# Reading a nanobody interface on a RidA-family protein

The surface we are looking at is mostly helical, with a short stretch of loop alongside. It offers a binder phenylalanines, leucines and a methionine, interspersed with charged and polar side chains. It belongs to our target, the enamine deaminase RidA of the YjgF/YER057c/UK114 family.

Here is the target: MSEFMVNFIAFNESRDTCQMVLVEGPWDGDIEDHLRGLQDRMFGCLNAALDGQLAAQFPEAKGLNVLIRIDCYDVPRDEVEAFFGRFTDGIAAMSDYSAAGSPYVCQFLFEISFDTVADA

And here is the starting binder, a nanobody of 118 residues: EVQLVESGGRLVRTGGSLRLSCAASGSTSIIDMVGWFRQAPGKEREVVALINMGSILKWHADFVKGRFTISRDNAKNTVYLQMNSLKPEDTAVYYCAAELLVRFDDYWGQGTQVTVSS

The predicted pose of the binder on its target:
């Protein structure tokens, strides 16, 4: 299986959620191309969680919530936020992942932030 | 541009089965979600089933769980709705719709009539 493309993996303090963190930006001035790339990364993360690739690398993640977090830098906020909202609304409607044949994910959660400086 | 054409709707008896098809053409590589919807006369349109084109995720409304199954054939750019154990209350026009996230567009087919007789 190909590796999924995240910037880092983190677990929350209560250890019920595995965070898959993507750092996005800067964009190149072509919004459609940027959104296609972001979409590909987000589906890549979602699929890696659902098909067991995440749990194979991080066994503690099996059966936890998966938070897909996008930290954006120098991107067109309004367009990216609108895209993110539509993507996440579609996934939220599909909340029963065990019925979809994936025992690896309890629930997907999504967060996005803009122009946040990372502490590392 | 994306065009959707539903087919397969017809008259069937209670307890029968039917498979609906939603064939997509045009710029289909950017379709992210496809749904089946239905509308009976005098009622509001309601979602029946959803399939995510970028993942294995599917969803079925409670009133069809165990009876209807959404699926896809990516080689044919076609999404299906397998309808089993049909009841008269399933009578409706069935529509498919596609969501294109990157372009902020939704596309709808023109619908196919399903009629379930006693």
């Amino acid at each position: 299986m190909s590796e999924f493309m995240v910037n880092f993996i983190a677990f929350n303090e209560s250890r019920d959620t595995c965070q898959m963190v993507l750092v996005e930006g800067p964009w190149d001035g072509d919004i459609e191309d940027h959104l296609r790339g972001l979409q590909d990364r987000m589906f890549g993360c979602l699929n890696a969680a659902l098909d067991g690739q995440l749990a194979a690398q991080f066994p503690e993640a099996k059966g936890l919530n998966v938070l897909i977090r996008i930290d954006c830098y120098d991107v067109p906020r309004d367009e990216v936020e609108a895209f993110f909202g539509r993507f996440t609304d579609g996934i939220a409607a599909m909340s029963d992942y065990s019925a979809a044949g994936s025992p690896y994910v309890c629930q997907f959660l999504f967060e996005i932030s803009f122009d946040t400086v990372a502490d590392a | 541009e994306v065009q959707l054409v539903e087919s397969g709707g017809r008259l069937v008896r209670t307890g029968g089965s039917l498979r609906l098809s939603c064939a997509a053409s045009g710029s289909t590589s950017i379709i992210d979600m496809v749904g089946w919807f239905r509308q009976a006369p005098g009622k509001e349109r309601e979602v029946v089933a959803l399939i995510n084109m970028g993942s294995i995720l599917k969803w079925h409304a409670d009133f069809v769980k165990g009876r209807f199954t959404i699926s896809r054939d990516n080689a044919k750019n076609t999404v299906y709705l397998q309808m089993n154990s049909l009841k008269p209350e399933d009578t409706a026009v069935y529509y498919c719709a596609a969501e294109l996230l990157v372009r902020f567009d939704d596309y709808w087919g023109q619908g196919t009539q399903v009629t379930v007789s006693s």

Nothing here is measured; every structure and every effect on binding is a computational prediction. Residues are numbered sequentially along each chain, without an antibody scheme. Each trial makes one or two replacements in the best binder so far, which we call the incumbent.

## CDR2 and CDR3 against the helices

Trial 1 pairs I56V with L101H. In CDR2, Ile56 touches the target's Leu50, while in CDR3, Leu101 rests against the target's Phe83, Arg86 and Phe87. With these replacements, the binder is predicted to grip far worse, and it cannot be placed reliably. A polar histidine may suit those phenylalanines poorly, but we cannot separate the two changes.

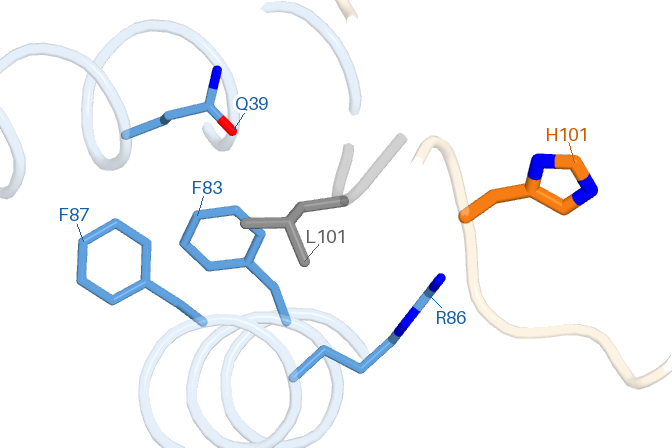
L101H is laid onto the incumbent's pose, with the old side chain gray, the new one orange, and target Gln39, Phe83, Arg86 and Phe87 blue. In every panel, a dashed line is a polar contact in that particular model; the text goes by what most predictions agree on, which may be fewer bonds.

Trial 2 is N52Q, in CDR2, where Asn52 meets the target's Phe43 and Met94. Applied to the incumbent, it strongly disfavors predicted binding. We have no trustworthy pose to inspect. Glutamine keeps the amide and adds a methylene, so perhaps the site cannot accommodate a polar group that far out.

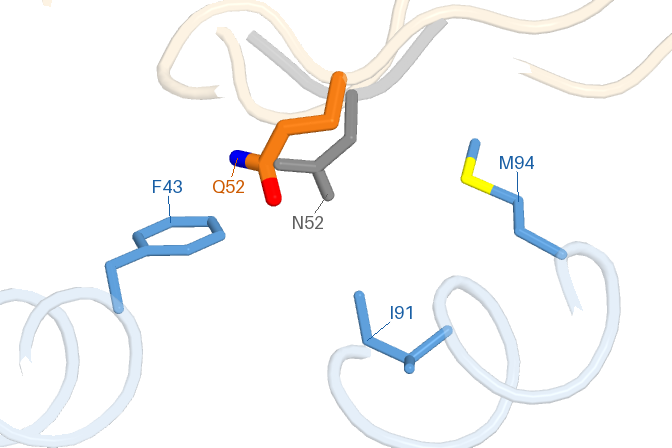
N52Q is overlaid on the incumbent's pose beside target Phe43, Ile91 and Met94.

Trial 3 combines V102L and F104W in CDR3. Val102 contacts the target's Glu32, Leu35, Arg36 and Phe83, and Phe104 contacts its Ala82, Phe83 and Arg86. The variant's computed affinity decreases sharply, and its placement is uncertain. Enlarging two nearby side chains may crowd the loop.

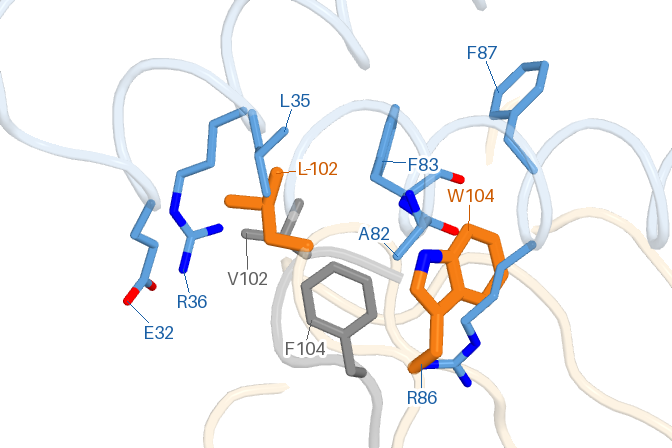
V102L and F104W are overlaid on the incumbent's pose near target Glu32, Leu35, Arg36, Ala82, Phe83 and Arg86.

Trial 4, F104G, removes that same ring from beside the target's Ala82, Phe83 and Arg86. The predicted affinity exceeds the incumbent's, so F104G is carried forward. Gly104 only grazes Arg86, and the binder's Glu99 and Asp106 lose their salt bridges to that arginine, but its Val102 gains a backbone hydrogen bond there. Removing the ring plausibly lets CDR3 settle into a better fit.

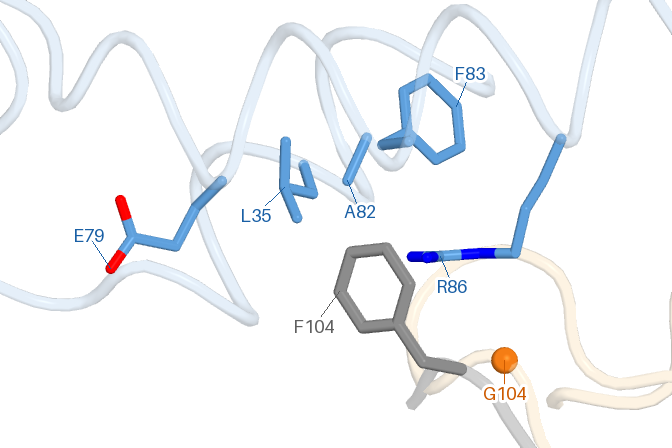
F104G is shown with target Leu35, Glu79, Ala82, Phe83 and Arg86.

## Around the target's Phe43 and Phe83

Trial 5 tries S55Q in CDR2, where Ser55 lies against the target's Phe43. The modelled interaction suffers. Gln55 keeps that contact, and the binder gains others with the target's Phe43 and Tyr97. However, its Ile56 and Leu57 both leave the target's Leu50, and Leu57 also leaves Ile91. The longer side chain seems to disturb its neighbors' hydrophobic packing.

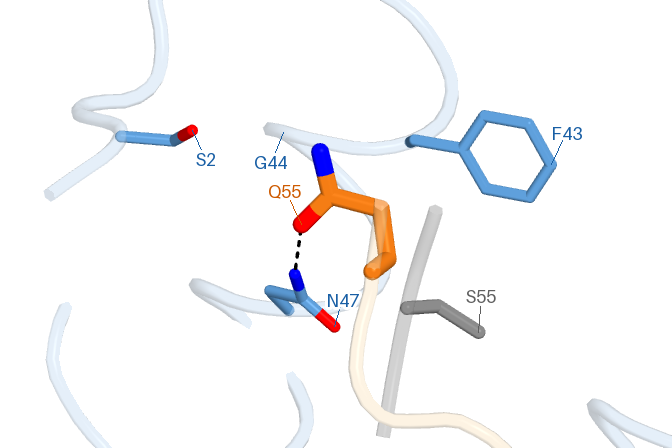
S55Q appears beside target Ser2, Phe43, Gly44 and Asn47.

Trial 6 joins M33L with V102I. Met33, in CDR1, covers the target's Gly90 and Met94, and Val102 still meets its Glu32, Leu35, Arg36 and Phe83. This binder is predicted to grip about the same, so the incumbent stays. Leu33 scarcely reaches its partners, and Ile102 loses Glu32 but keeps the backbone hydrogen bond. The weakened contacts may contribute little, or the changes may offset each other.

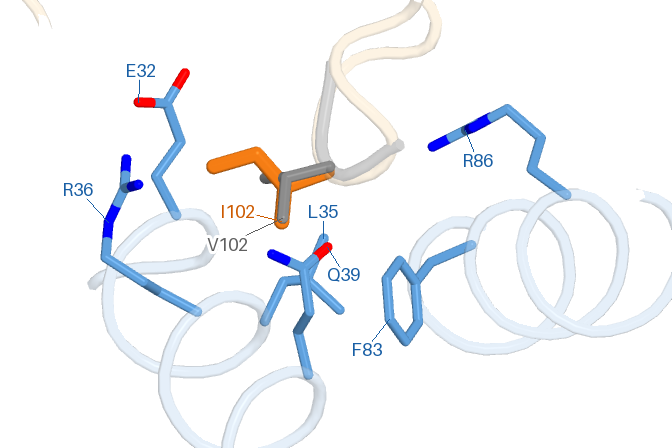
V102I sits among target Glu32, Leu35, Arg36, Gln39, Phe83 and Arg86.

Trial 7 takes V102L alone, starting from those same valine contacts. Applied to the incumbent, it disfavors predicted binding. Leu102 has the same partners that isoleucine has, so they do not explain the difference, although the binder's Arg103 loses its packing against the target's Glu32. Branching close to the backbone, as in valine and isoleucine, may suit this loop better.

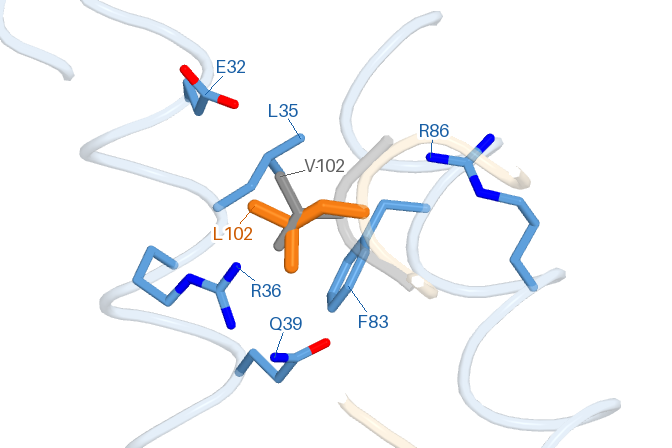
V102L is drawn with target Glu32, Leu35, Arg36, Gln39, Phe83 and Arg86.

Trial 8 brings together G54K and L101F. Gly54, in CDR2, makes a backbone hydrogen bond to the target's Asn47; Leu101 makes one to its Arg86 and lies against Phe83, Arg86 and Phe87. The variant's computed affinity increases, and both replacements are kept. Those hydrogen bonds survive, and Lys54 and Phe101 each reach the target's Phe43. Covering that ring probably helps, though either replacement could be responsible.

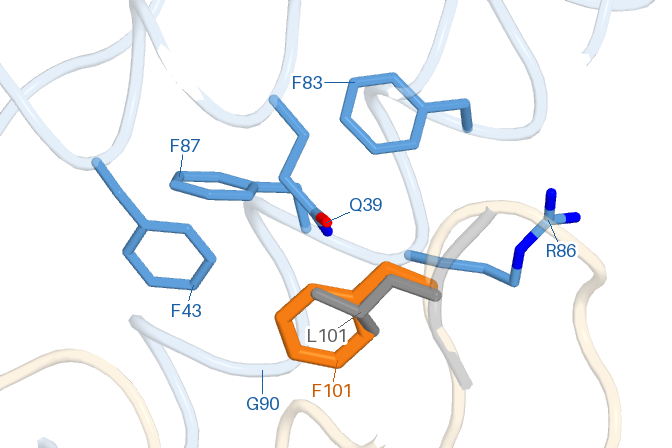
L101F faces target Gln39, Phe43, Phe83, Arg86, Phe87 and Gly90.

## CDR3 beside the target's Glu32 and Arg36

Trial 9 is R103G. The binder's Arg103 forms a salt bridge with the target's Glu32, but also sits near the like charge of its Arg36. The predicted affinity trails the incumbent's by a wide margin, and no dependable pose emerges. Losing the bridge likely outweighs any relief from repulsion, and glycine may also loosen the loop.

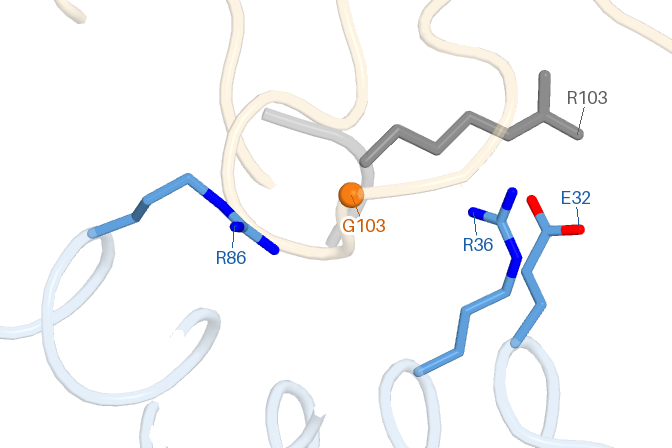
R103G is shown near target Glu32, Arg36 and Arg86.

Trial 10 tests V102I alone. Val102 now touches the target's Leu35, Arg36, Gln39 and Phe83, with its backbone hydrogen bond to Arg86. The modelled interaction is essentially unaffected, and valine stays. Isoleucine reproduces all those contacts, suggesting room for an extra carbon but little reward for it.

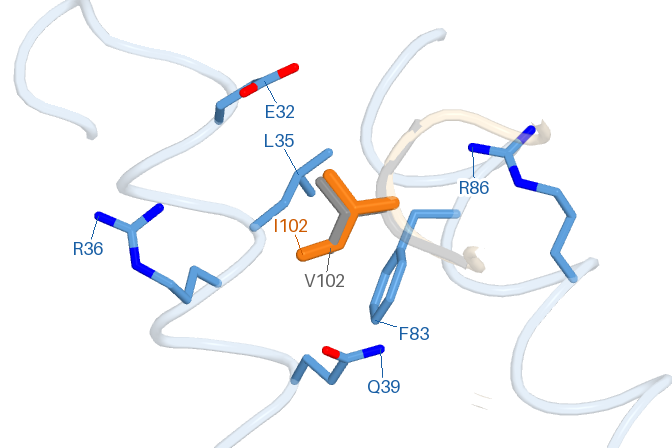
V102I appears with target Glu32, Leu35, Arg36, Gln39, Phe83 and Arg86.

## Along the target from Arg86 to Met94

Trial 11, N52L, returns to the asparagine touching the target's Phe43 and Met94. With this replacement, the binder is predicted to grip better and becomes the incumbent. Leu52 keeps only Met94, which the binder's own Leu50 now touches too. The binder's Ser55 gains contact with the target's Phe43 and a hydrogen bond to Asn47, while Leu57 loses the target's Ile91. Set beside N52Q, this suggests that the greasy surroundings prefer a hydrocarbon to an amide.

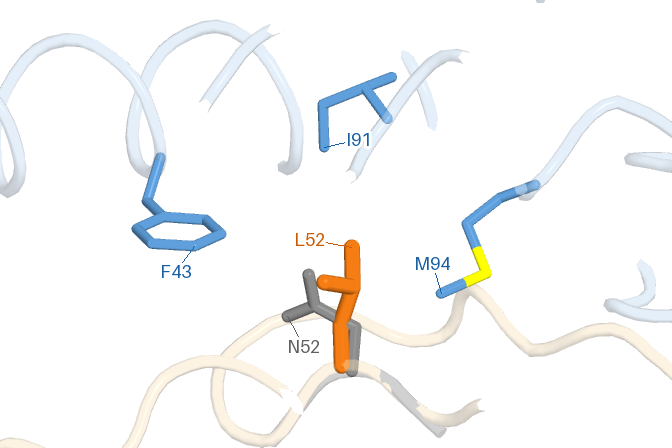
N52L lies beside target Phe43, Ile91 and Met94.

Trial 12 makes M33R, where Met33 rests on the target's Gly90 and Met94. Applied to the incumbent, it is roughly neutral for predicted binding and is not kept. Arg33 trades that packing for a hydrogen bond to the Gly90 backbone, and the binder's Leu52 picks up the target's Ile91. The exchange appears to be about even.

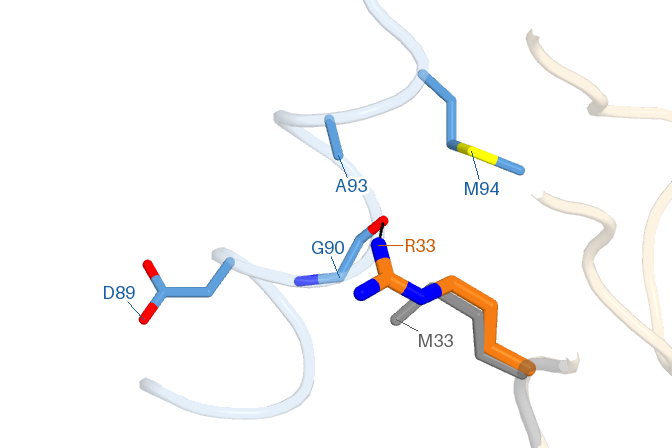
M33R is drawn with target Asp89, Gly90, Ala93 and Met94.

Trial 13 is L50W, at the binder's Leu50 in CDR2, which touches the target's Met94. The variant's computed affinity is about maintained, and leucine stays. Tryptophan meets the same methionine and finds no new partner, so its extra surface probably goes unused.

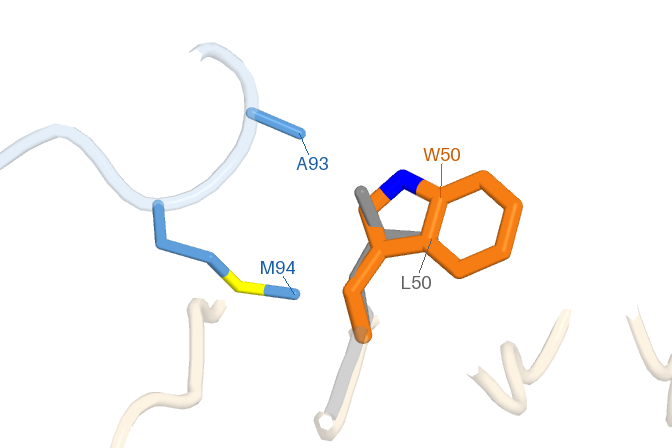
L50W is shown next to target Ala93 and Met94.

Trial 14, G104Q, puts a side chain back where Gly104 just brushes the target's Arg86. The predicted affinity roughly equals the incumbent's, so glycine remains. Gln104 also makes only glancing contact, while the binder's Arg103 gains packing against the target's Glu32. The benefit of F104G therefore seems to come from shedding the ring, with no special need for glycine.

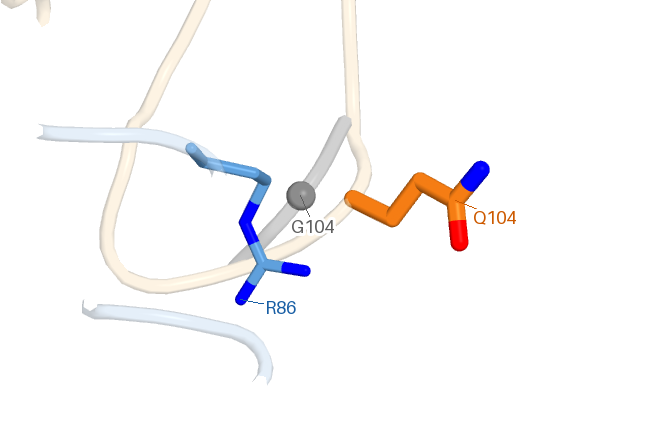
G104Q appears beside target Arg86.

Trial 15 makes W59V in CDR2, where Trp59 leans on the target's Met94. The modelled interaction is largely unaffected, and the incumbent stands. The much smaller valine still reaches Met94, so a full indole ring looks unnecessary here.

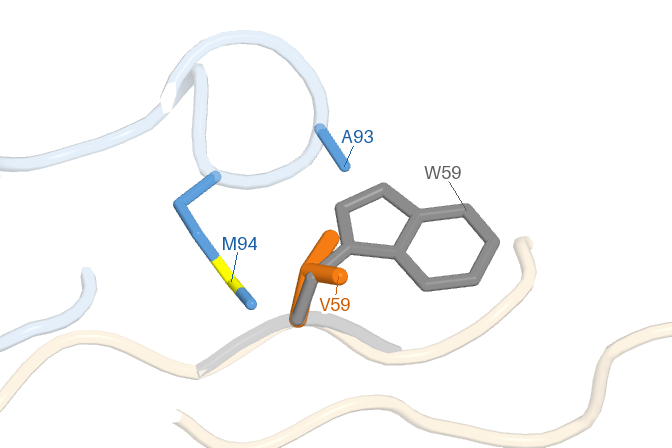
W59V sits near target Ala93 and Met94.

## The aromatic patch and its flanks

Trial 16 is F101N. The binder's Phe101 lies among the target's Phe43, Phe83, Arg86 and Phe87. With asparagine, the binder is predicted to grip worse. Asn101 gains a hydrogen bond to the target's Gln39 but loses Phe43 and Phe87, and the binder's Val102 loses Gln39. The polar bond apparently cannot repay the lost aromatic packing.

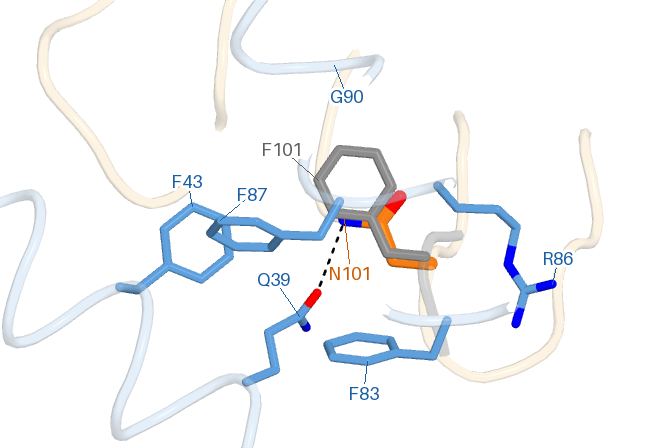
F101N is shown among target Gln39, Phe43, Phe83, Arg86, Phe87 and Gly90.

Trial 17 pairs I30Y with F101W. Ile30, in CDR1, touches the target's Arg36, and Phe101 occupies the aromatic patch we have just met. Applied to the incumbent, the pair favors predicted binding and is carried forward. Tyr30 adds the target's Glu32, Trp101 adds its Gly90, and the binder's Arg103 is no longer close to Arg36. Broader packing and less repulsion may both contribute, but we cannot credit either replacement alone.

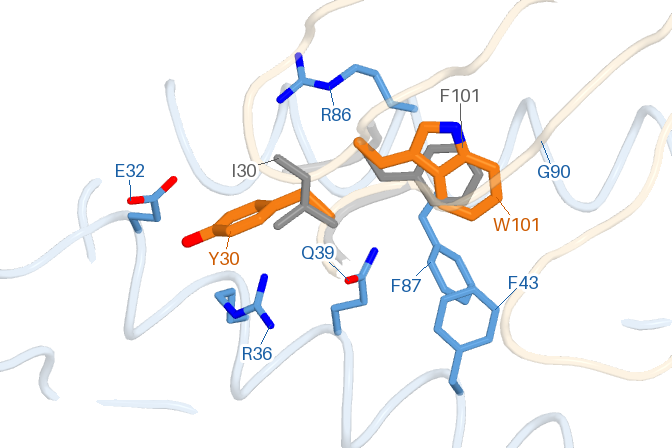
I30Y and F101W face target Glu32, Arg36, Gln39, Phe43, Arg86, Phe87 and Gly90.

Trial 18, Y30W, enlarges the ring that spans the target's Glu32 and Arg36. The variant's computed affinity holds about level, and tyrosine stays. Trp30 touches both residues, while the binder's Val102 loses Arg36. Tyrosine may already cover the useful surface.

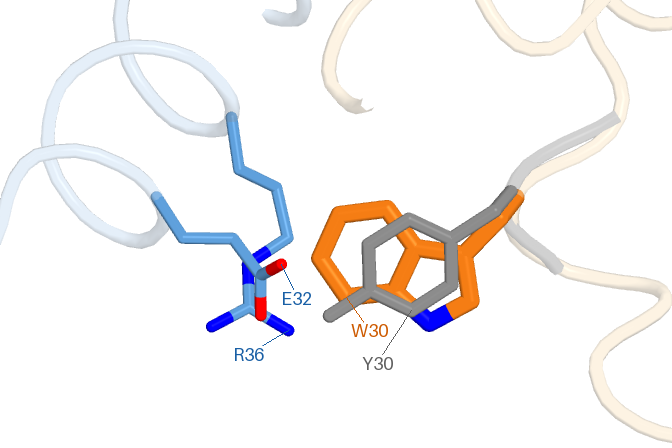
Y30W is drawn against target Glu32 and Arg36.

Trial 19 combines L57T and G104A. Leu57, in CDR2, contacts the target's Leu50, Met94 and Tyr97, and Gly104 skims its Arg86. The modelled interaction suffers greatly, and neither replacement is kept. Thr57 instead touches the target's Phe43 and hydrogen-bonds to Asn47, while Ala104 hardly engages Arg86. Contacts shift elsewhere too, with the binder's Met33 leaving the target's Gly90 and Met94. Losing leucine's hydrophobic anchorage is the likelier cause, though alanine could also alter CDR3.

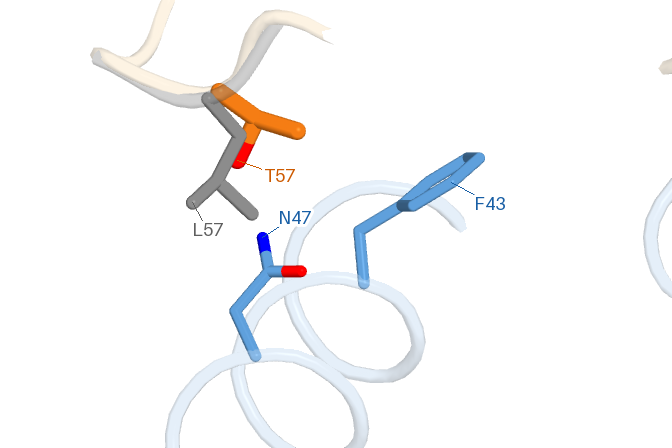
L57T is shown near target Phe43 and Asn47, with the incumbent laid onto the variant's pose.

## The interface as a whole

The best design overall is the incumbent from trial 17, which is predicted to bind far better than the start. Relative to that start, it carries I30Y, N52L, G54K, L101W and F104G.

Here is its sequence: EVQLVESGGRLVRTGGSLRLSCAASGSTSYIDMVGWFRQAPGKEREVVALILMKSILKWHADFVKGRFTISRDNAKNTVYLQMNSLKPEDTAVYYCAAELWVRGDDYWGQGTQVTVSS

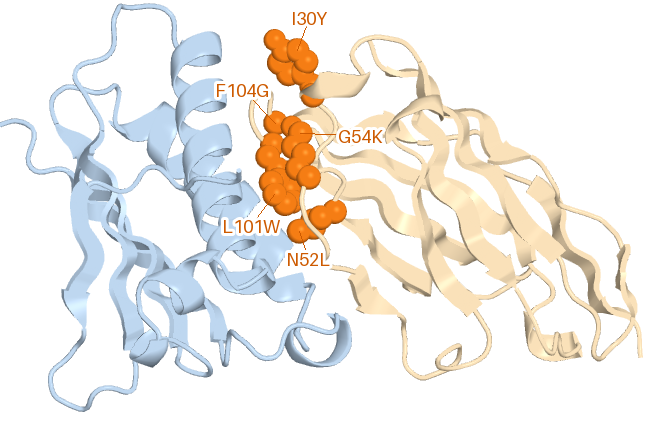
The final complex has the target in pale blue and the binder in pale orange, with side chains that differ from the start as orange spheres.

So what does this target want? In CDR3, the predictions favor a large aromatic at 101, facing the target's Phe43, Phe83 and Phe87, although both gains there come paired with another replacement. They favor valine or isoleucine at 102, backbone hydrogen bonds from both positions to the target's Arg86, and arginine at 103 to pair with its Glu32. At 104, glycine or glutamine serves.

In CDR2, they favor leucine at 52 and probably at 57, against the hydrophobic surface around the target's Met94, with the binder's Lys54 and Ser55 meeting the target's Phe43 and Asn47. In CDR1, tyrosine or tryptophan fits at 30, and the binder's Asp32 hydrogen-bonds to the target's Gln39. Binder positions 33, 50 and 59 tolerate the alternatives tried.

The predictions argue against glutamine at 52 or 55, a small polar residue at 101, leucine at 102, stripping the side chain from 103 and a bulky ring at 104. Where this target presents a hydrophobic surface, they favor keeping it covered with a nonpolar side chain that fits.